A tryptophan is the most distinctive residue of this site on a VOC domain-containing protein from a flowering plant. The site also takes in a strand carrying a leucine, the loops at either end of that strand, and a helix that presents alanines and lysines.

Target sequence: MASNLNPAYAYTVVYVKDVAKSVAFYAKAFGYNVRRLDQSHRWGELESGHTTIAFTPEHQRETDEKSGSVQKPVGPKERQQVEVCFAFADVDAAYKTAVESGAVPVSPPEDKEWGQRVGYVRDIDGIVVRLGSYVKEPSSSH

Starting minibinder, 64 residues: QDRFLDAEEIVELYLAYLKENGTDEDYQAVKKLADKGDYNMAFVLIEEIKVEEKYGFDLEDLFQ

The predicted pose of the binder on its target:
Amino acid sequence: MASNLNPAYAYTVVYVKDVAKSVAFYAKAFGYNVRRLDQSHRWGELESGHTTIAFTPEHQRETDEKSGSVQKPVGPKERQQVEVCFAFADVDAAYKTAVESGAVPVSPPEDKEWGQRVGYVRDIDGIVVRLGSYVKEPSSSH
Amino acid sequence: QDRFLDAEEIVELYLAYLKENGTDEDYQAVKKLADKGDYNMAFVLIEEIKVEEKYGFDLEDLFQ
């Protein structure tokens, strides 16, 4: 009755050096389908169920003036504050495909105490991407 | 209207360019994937062989 906003998580925007290269890389490395790319290569999208993963250049005159320049992690002890996680039934196969496609290995998949198998790579811009199994739902009590 | 292109539209523009201006090898490799309807992988191949850099153009040039 009082819910007037009805929000939805629409998409993530990833700031990259080359939109078309990133769209192609994510399609190959992680198995996403390309949704669309604008003609000037300033915006690209991958299909991901209810949302999209979007890409735009890391340097844009108007955006830099209004909200500041993109700050990238510069070394192995730095990472971005927001992390994308892609879920796979077979995380080991996903990690292997990503590395073979040019992702930089960070941590091979290992089982975590909460029941997820997790690995990490960096994309072609150095952005850390988490590859994870689906988190198991609690079993019904009986 | 919007200037967005899906994978099929992008690939067909590159195929038209490659048919007239590219090597037969590049054209046939991309065309093989497109003929199967695998436009995502055709687009991936276009980016992997760096068609824009190799032939010195960008996507906007193909609209002329």
């Amino acid at each position: 009755m009082a819910s007037n906003l009805n929000p939805a998580y629409a998409y993530t925007v990833v700031y990259v050096k080359d939109v078309a290269k990133s769209v192609a890389f994510y399609a190959k490395a992680f198995g996403y389908n390309v949704r669309r790319l604008d003609q000037s290569h300033r915006w690209g999208e991958l299909e991901s169920g209810h949302t999209t993963i979007a890409f735009t250049p890391e340097h844009q005159r108007e955006t830099d003036e209004k909200s500041g320049s993109v700050q990238k992690p510069v070394g192995p002890k730095e990472r971005q504050q927001v992390e994308v996680c892609f879920a796979f039934a077979d995380v080991d196969a996903a990690y292997k495909t990503a590395v073979e496609s040019g992702a930089v290995p960070v941590s091979p998949p290992e089982d975590k105490e909460w029941g997820q198998r997790v690995g990490y790579v960096r994309d072609i811009d150095g952005i850390v991407v988490r590859l994870g199994s689906y988190v198991k739902e609690p079993s019904s009590s009986h | 209207q919007d200037r967005f292109l899906d994978a099929e539209e992008i690939v067909e523009l590159y195929l038209a360019y490659l048919k007239e201006n590219g090597t037969d090898e590049d054209y046939q490799a991309v065309k093989k994937l497109a003929d199967k309807g695998d436009y995502n992988m055709a687009f991936v191949l276009i980016e992997e062989i760096k068609v824009e850099e190799k032939y010195g153009f960008d996507l906007e040039d193909l609209f002329q």

Each design below mutates the current lead, meaning the best design up to that point. All the structures, and every gain, loss or tie, are computational estimates and not measurements.

## Design 1: position 40

The mutation is asparagine 40 to serine, in the binder's third helix. The asparagine rests against target Asn33 and hydrogen-bonds to it and to the backbone of target Val34. Benchmarked against the starting design, the variant ranks far higher for predicted binding and becomes the current lead.

Serine keeps the backbone hydrogen bond and fits against both target residues, while binder Phe43 loses contact with Val34. The shorter side chain probably lets the helix sit more snugly against this loop.

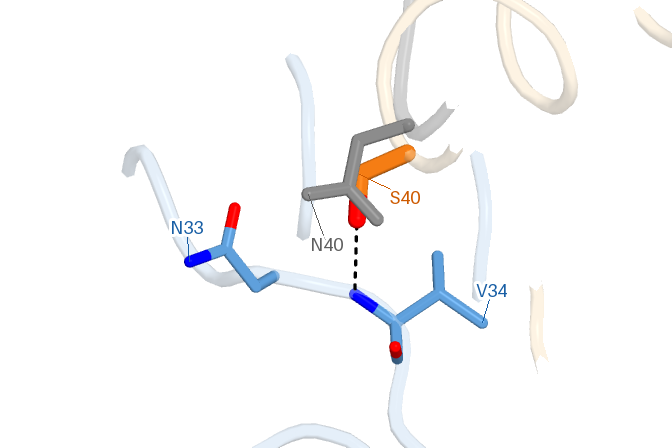
Asparagine 40 to serine, with the old side chain in gray, the new one in orange, and target Asn33 and Val34 in blue. Throughout, dashed lines are the polar contacts of just the one model drawn; the text counts only contacts that most of the models share.

## Design 2: positions 47 and 57

This design combines glutamate 47 to valine with phenylalanine 57 to valine. The glutamate, in the third helix, lies against target Ala20 and Ala24, while the phenylalanine is a loop residue with no lasting target contact. Predicted affinity improves on the current lead, so both mutations carry forward.

Val47 touches target Lys21 and Ala24, and Val57 stays off the interface. Binder Ser40 gains a hydrogen bond to target Asn33, and binder Glu60 a backbone one to target Gln39. A small nonpolar residue plausibly suits the alanine-rich surface better than a carboxylate, but neither mutation is tested alone.

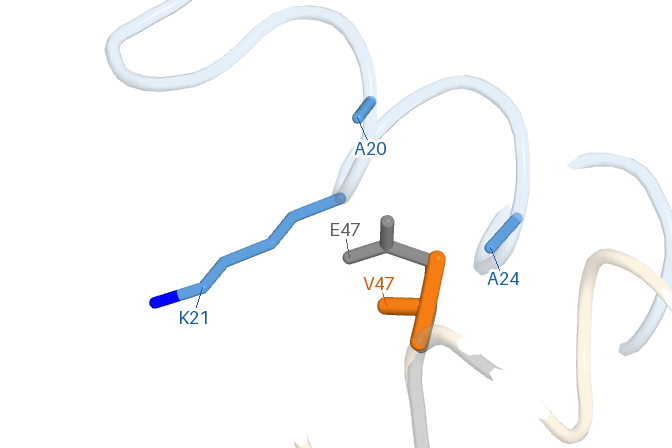
Glutamate 47 to valine, with target Ala20, Lys21 and Ala24.

## Design 3: position 58

Next is aspartate 58 to serine, at a binder loop position with no steady hold on the target. Modelled binding strength seems higher than for the current lead, and the serine is kept.

It makes no steady contact either, so the contacts do not explain the gain.

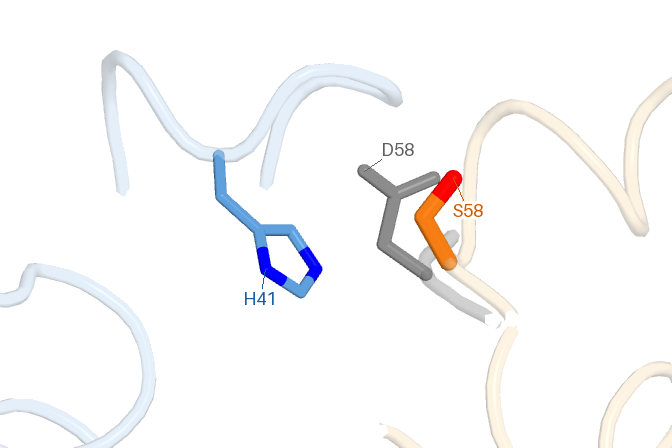
Aspartate 58 to serine, with target His41.

## Design 4: positions 7 and 52

Alanine 7 to glutamate comes with glutamate 52 to isoleucine. The alanine, in the first helix, sits against target Val34, and the glutamate, in the fourth, only grazes target His41. Per the model, binding moves sharply downward relative to the current lead.

Glu7 still meets Val34, Ile52 brushes target Ala20 and His41, and binder Asp2 loses contact with target Asp38 and Gln39. A long, charged side chain may fit poorly against valine, though either mutation could be responsible.

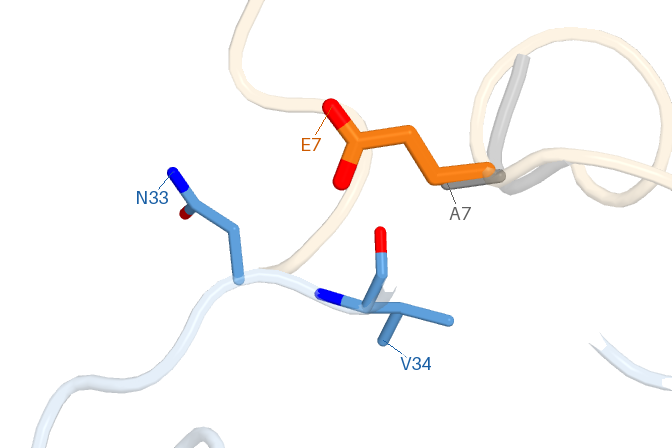
Alanine 7 to glutamate, with target Asn33 and Val34.

## Design 5: position 40

Serine 40 to asparagine restores the starting residue. The serine contacts target Asn33 and Val34 and hydrogen-bonds to the Val34 backbone. The model suggests that the reversal hinders recognition of the target compared with the current lead.

Asparagine hydrogen-bonds to both residues but no longer nestles against Val34, which binder Phe43 touches again. Close fit seems to matter more here than the amide's extra capacity for hydrogen bonding.

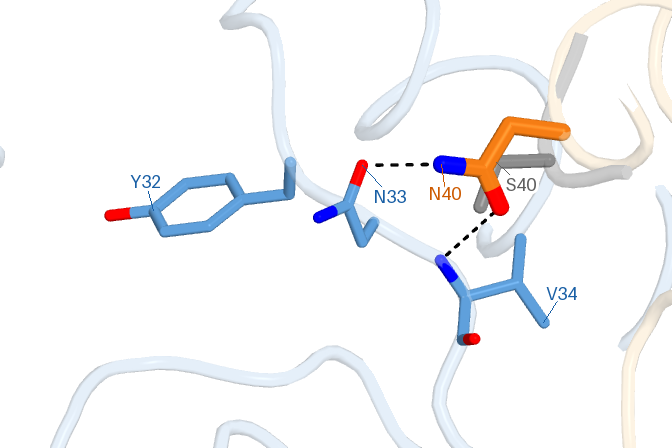
Serine 40 to asparagine, with target Tyr32, Asn33 and Val34.

## Design 6: position 48

The mutation is glutamate 48 to glutamine, in the third helix, where the glutamate lies along target Lys28 and forms a salt bridge with it. Against the current lead, the variant ranks far lower for predicted binding.

The model cannot place this binder with confidence, so there are no new contacts to read. Glutamine has nearly the same shape but no charge, which points to the salt bridge as an important anchor.

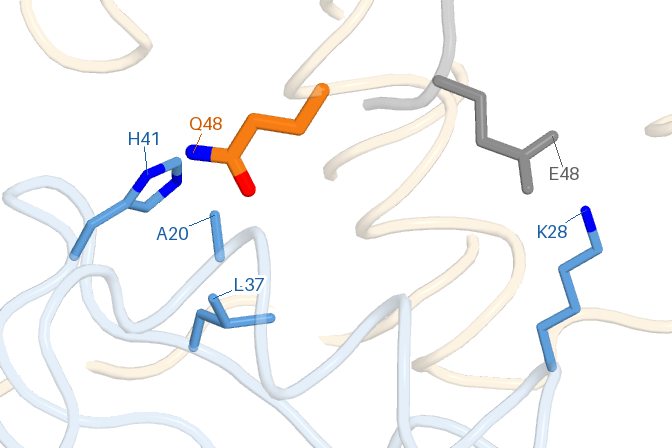
Glutamate 48 to glutamine, overlaid on the earlier design's pose, with target Ala20, Lys28, Leu37 and His41.

## Design 7: positions 1 and 10

Glutamine 1 to aspartate is paired with isoleucine 10 to phenylalanine. The terminal glutamine skims target Gln39, and the isoleucine, in the first helix, leans on target Leu37. Predicted affinity declines from the current lead.

Both new residues keep those partners. Binder Glu52 gains a hydrogen bond to target His41, but binder Asp2 loses contacts with target Asp38, Gln39 and Ser40. The ring may be too bulky beside Leu37, or the added negative charge may be unwelcome near Asp38.

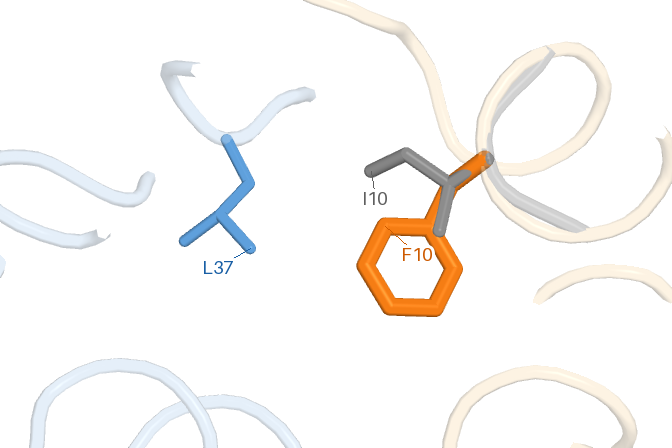
Isoleucine 10 to phenylalanine, with target Leu37.

## Design 8: positions 2 and 45

Here the mutations are aspartate 2 to asparagine and leucine 45 to alanine. The aspartate, in the opening loop, touches target Gln39 and the similarly charged Asp38, and hydrogen-bonds to target Ser40. The leucine, in the third helix, has no persistent target contact. Computed binding strength seems far lower than for the current lead.

No reliable bound structure emerges. Removing a charge repulsion would normally help, so leucine may be needed to support the binder's own fold, but the two effects cannot be separated.

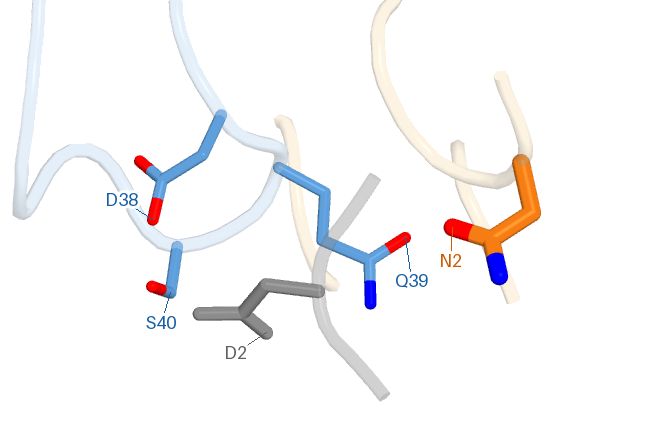
Aspartate 2 to asparagine, overlaid on the earlier design's pose, with target Asp38, Gln39 and Ser40.

## Design 9: position 7

Alanine 7 to methionine lengthens the side chain facing target Val34 without adding charge. Per the model, binding falls well below that of the current lead.

Methionine still touches Val34, but binder Ser40 no longer fits against it, and binder Asp2 and Glu60 lose packing on target Asp38 and Gln39, respectively. Taken with the glutamate variant, this suggests that position 7 has room only for something small.

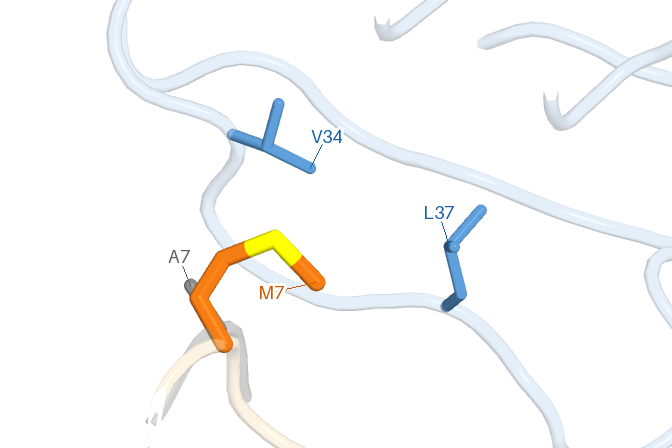
Alanine 7 to methionine, with target Val34 and Leu37.

## Design 10: position 5

Leucine 5 to glutamine changes the binder's short strand, where the leucine pairs backbone to backbone with target Leu37. The model suggests that this greatly hinders recognition relative to the current lead.

The variant has no dependable docked arrangement. Glutamine could make the same backbone bond, so the leucine side chain may serve to hold the strand in position.

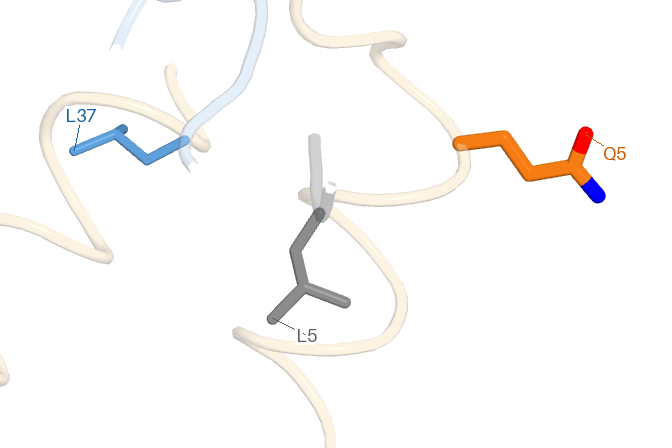
Leucine 5 to glutamine, overlaid on the earlier design's pose, with target Leu37.

## Design 11: positions 6 and 47

Aspartate 6 to glycine accompanies valine 47 to phenylalanine. The aspartate, on the strand, lightly touches target Arg35 and Arg36, and the valine sits on target Lys21 and Ala24. Benchmarked against the current lead, the pair ranks far lower for predicted binding.

Gly6 keeps the faint contacts and Phe47 meets target Ala20 and Ala24. Meanwhile binder Phe43 loses target Ala20, and binder Phe4 loses target Leu37. The new ring may crowd Phe43, glycine may loosen the strand, or both.

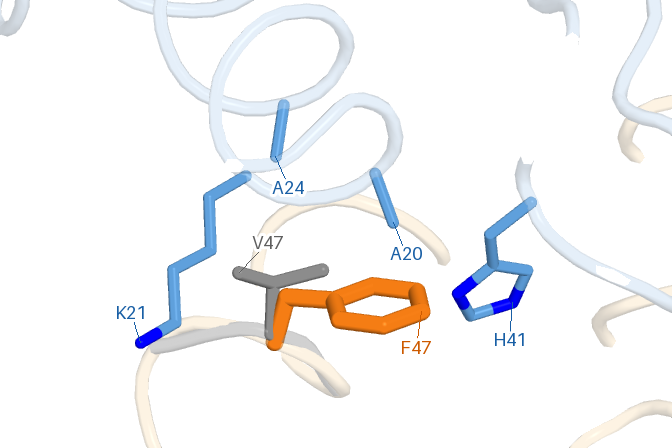
Valine 47 to phenylalanine, with target Ala20, Lys21, Ala24 and His41.

## Design 12: position 1

Glutamine 1 to serine shortens a residue that only just reaches target Gln39. Predicted affinity shows no real departure from the current lead, which stays in place.

Serine has no stable target contact. Binder Asp2 loses target Gln39, and the salt bridge from binder Glu53 to target Lys21 disappears, so neither interaction looks essential.

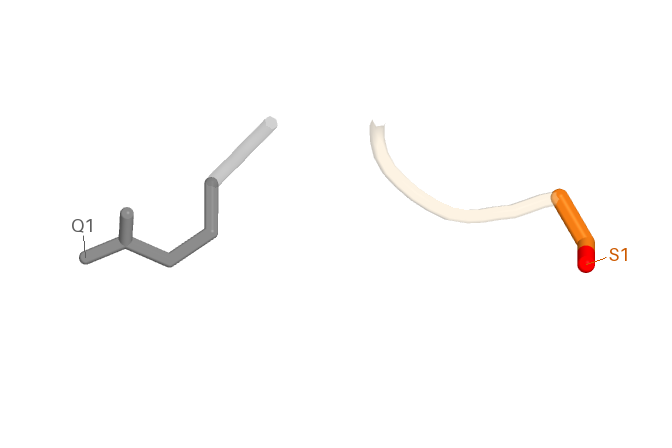
Glutamine 1 to serine, with the old binder overlaid on the new pose and no target residue near enough to draw.

## Design 13: positions 40 and 63

Serine 40 to asparagine now comes with phenylalanine 63 to alanine. The serine sits against target Asn33 and Val34, and the phenylalanine, in the fifth helix, against target Gln39. Modelled binding strength seems lower than for the current lead.

Asn40 again gives up the close fit on Val34, while Ala63 still reaches Gln39. Binder Phe43 loses target Ala20, and binder Asp2 loses target Gln39 and Ser40. Asparagine alone gives a similar decline, so it may account for this one.

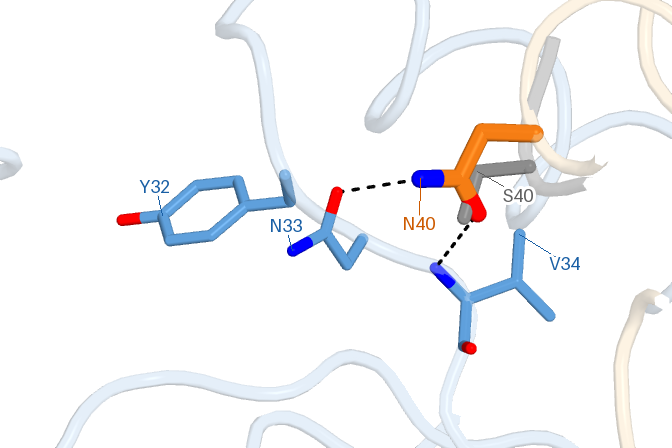
Serine 40 to asparagine, beside target Tyr32, Asn33 and Val34.

## Design 14: positions 5 and 44

This design joins leucine 5 to tyrosine with valine 44 to threonine. The leucine's backbone pairs with target Leu37, and the valine, in the third helix, rests on target Ala24 and Lys28. Per the model, binding drops steeply relative to the current lead.

Both new residues keep those contacts. Tyr5 also reaches target Gln39, and Thr44 hydrogen-bonds to the Ala24 backbone, so lost contacts do not explain the result. One or both positions may prefer a purely aliphatic side chain.

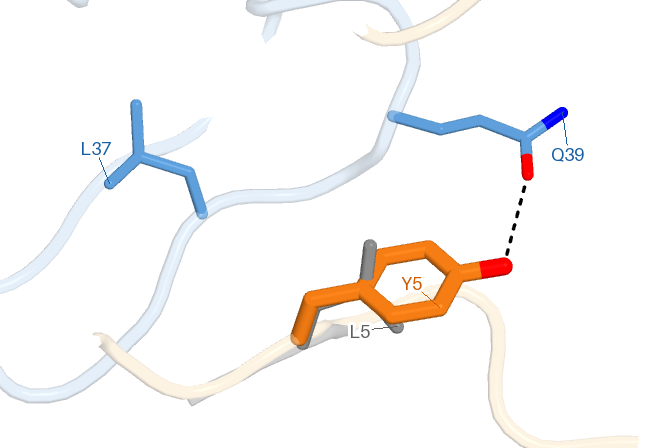
Leucine 5 to tyrosine, with target Leu37 and Gln39.

## Design 15: position 44

Valine 44 to tryptophan puts an aromatic side chain where the valine meets target Ala24 and Lys28. The model suggests much poorer recognition than for the current lead.

It finds no trustworthy placement for the binder. The two helices probably lie too close together to admit an indole ring.

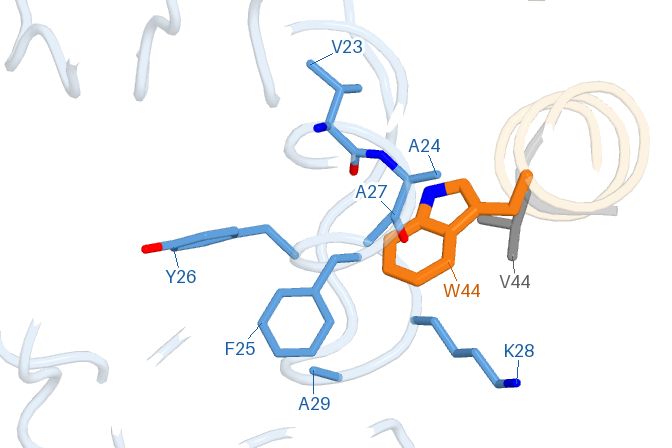
Valine 44 to tryptophan, overlaid on the earlier design's pose, with target residues Val23 through Ala29.

## Design 16: position 1

Glutamine 1 to asparagine trims the side chain that grazes target Gln39 while keeping its amide. The variant ranks about equally with the current lead for predicted binding and is not carried forward.

Asparagine makes the same glancing contact. Binder Glu53 again loses its salt bridge to target Lys21 at no apparent cost.

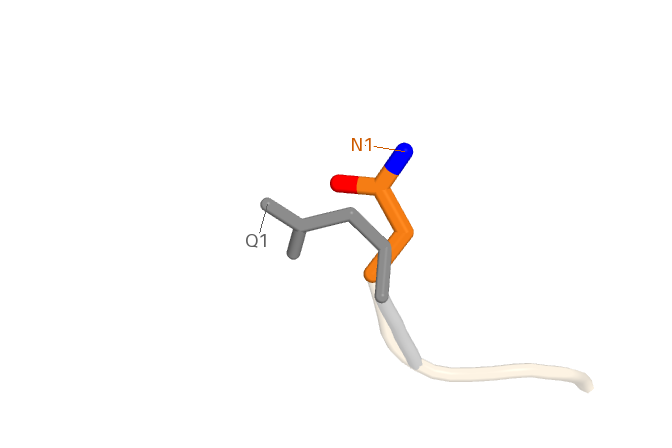
Glutamine 1 to asparagine, with no target residue near enough to draw.

## Design 17: position 40

Serine 40 to methionine replaces the residue that tucks against target Asn33 and Val34 and hydrogen-bonds to the Val34 backbone. Predicted affinity declines sharply from the current lead.

The bound structure is too uncertain to interpret. Methionine is longer and has no hydroxyl, so it probably sacrifices both the close fit and the hydrogen bond.

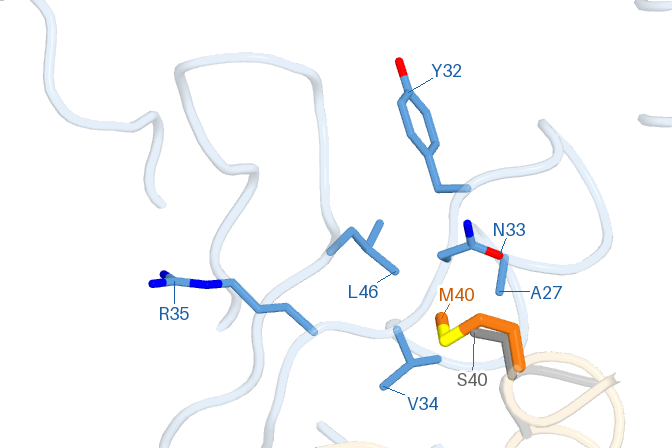
Serine 40 to methionine, overlaid on the earlier design's pose, with target residues including Tyr32, Asn33, Val34 and Arg35.

## What the target wants

The best overall is design 3, which ranks far above the start for predicted binding. It carries asparagine 40 to serine, glutamate 47 to valine, phenylalanine 57 to valine and aspartate 58 to serine.

Final sequence: QDRFLDAEEIVELYLAYLKENGTDEDYQAVKKLADKGDYSMAFVLIVEIKVEEKYGVSLEDLFQ

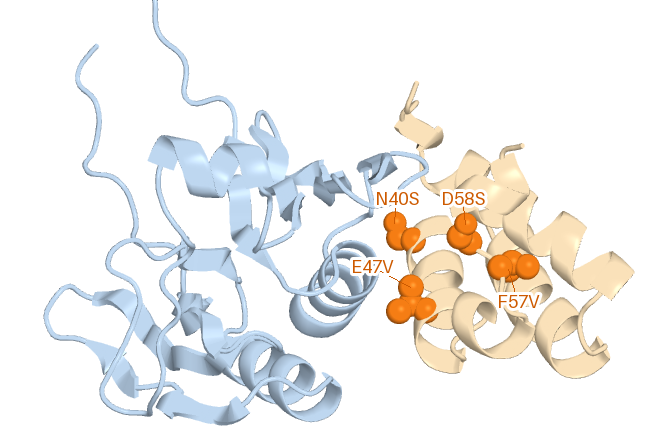
The final complex, with the target in pale blue, the binder in pale orange and the side chains that differ from the start as orange spheres.

Along the binder's third helix, the predictions favor serine at 40 against target Asn33 and Val34, compact valines at 44 and 47 over target Ala24, and glutamate at 48 paired with target Lys28. The evidence for position 47 comes only from paired mutations. Binder Phe43, never mutated, spans target Ala20, Val23, Ala24 and Leu37.

Near the target's strand, they favor leucine at binder position 5, alanine at 7 and, less certainly, isoleucine at 10. Binder Phe4, also untested, covers target Arg36, Leu37, Asp38 and Trp43, while the backbones of binder Arg3 and Glu60 hold target Gln39. Serine is preferred at 58 for reasons the contacts do not show, and position 1 tolerates the neutral polar residues tried.

The predictions argue against larger side chains at 7, 40 and 44, and possibly 47, against a polar replacement at 5, and against removing the negative charge at 48.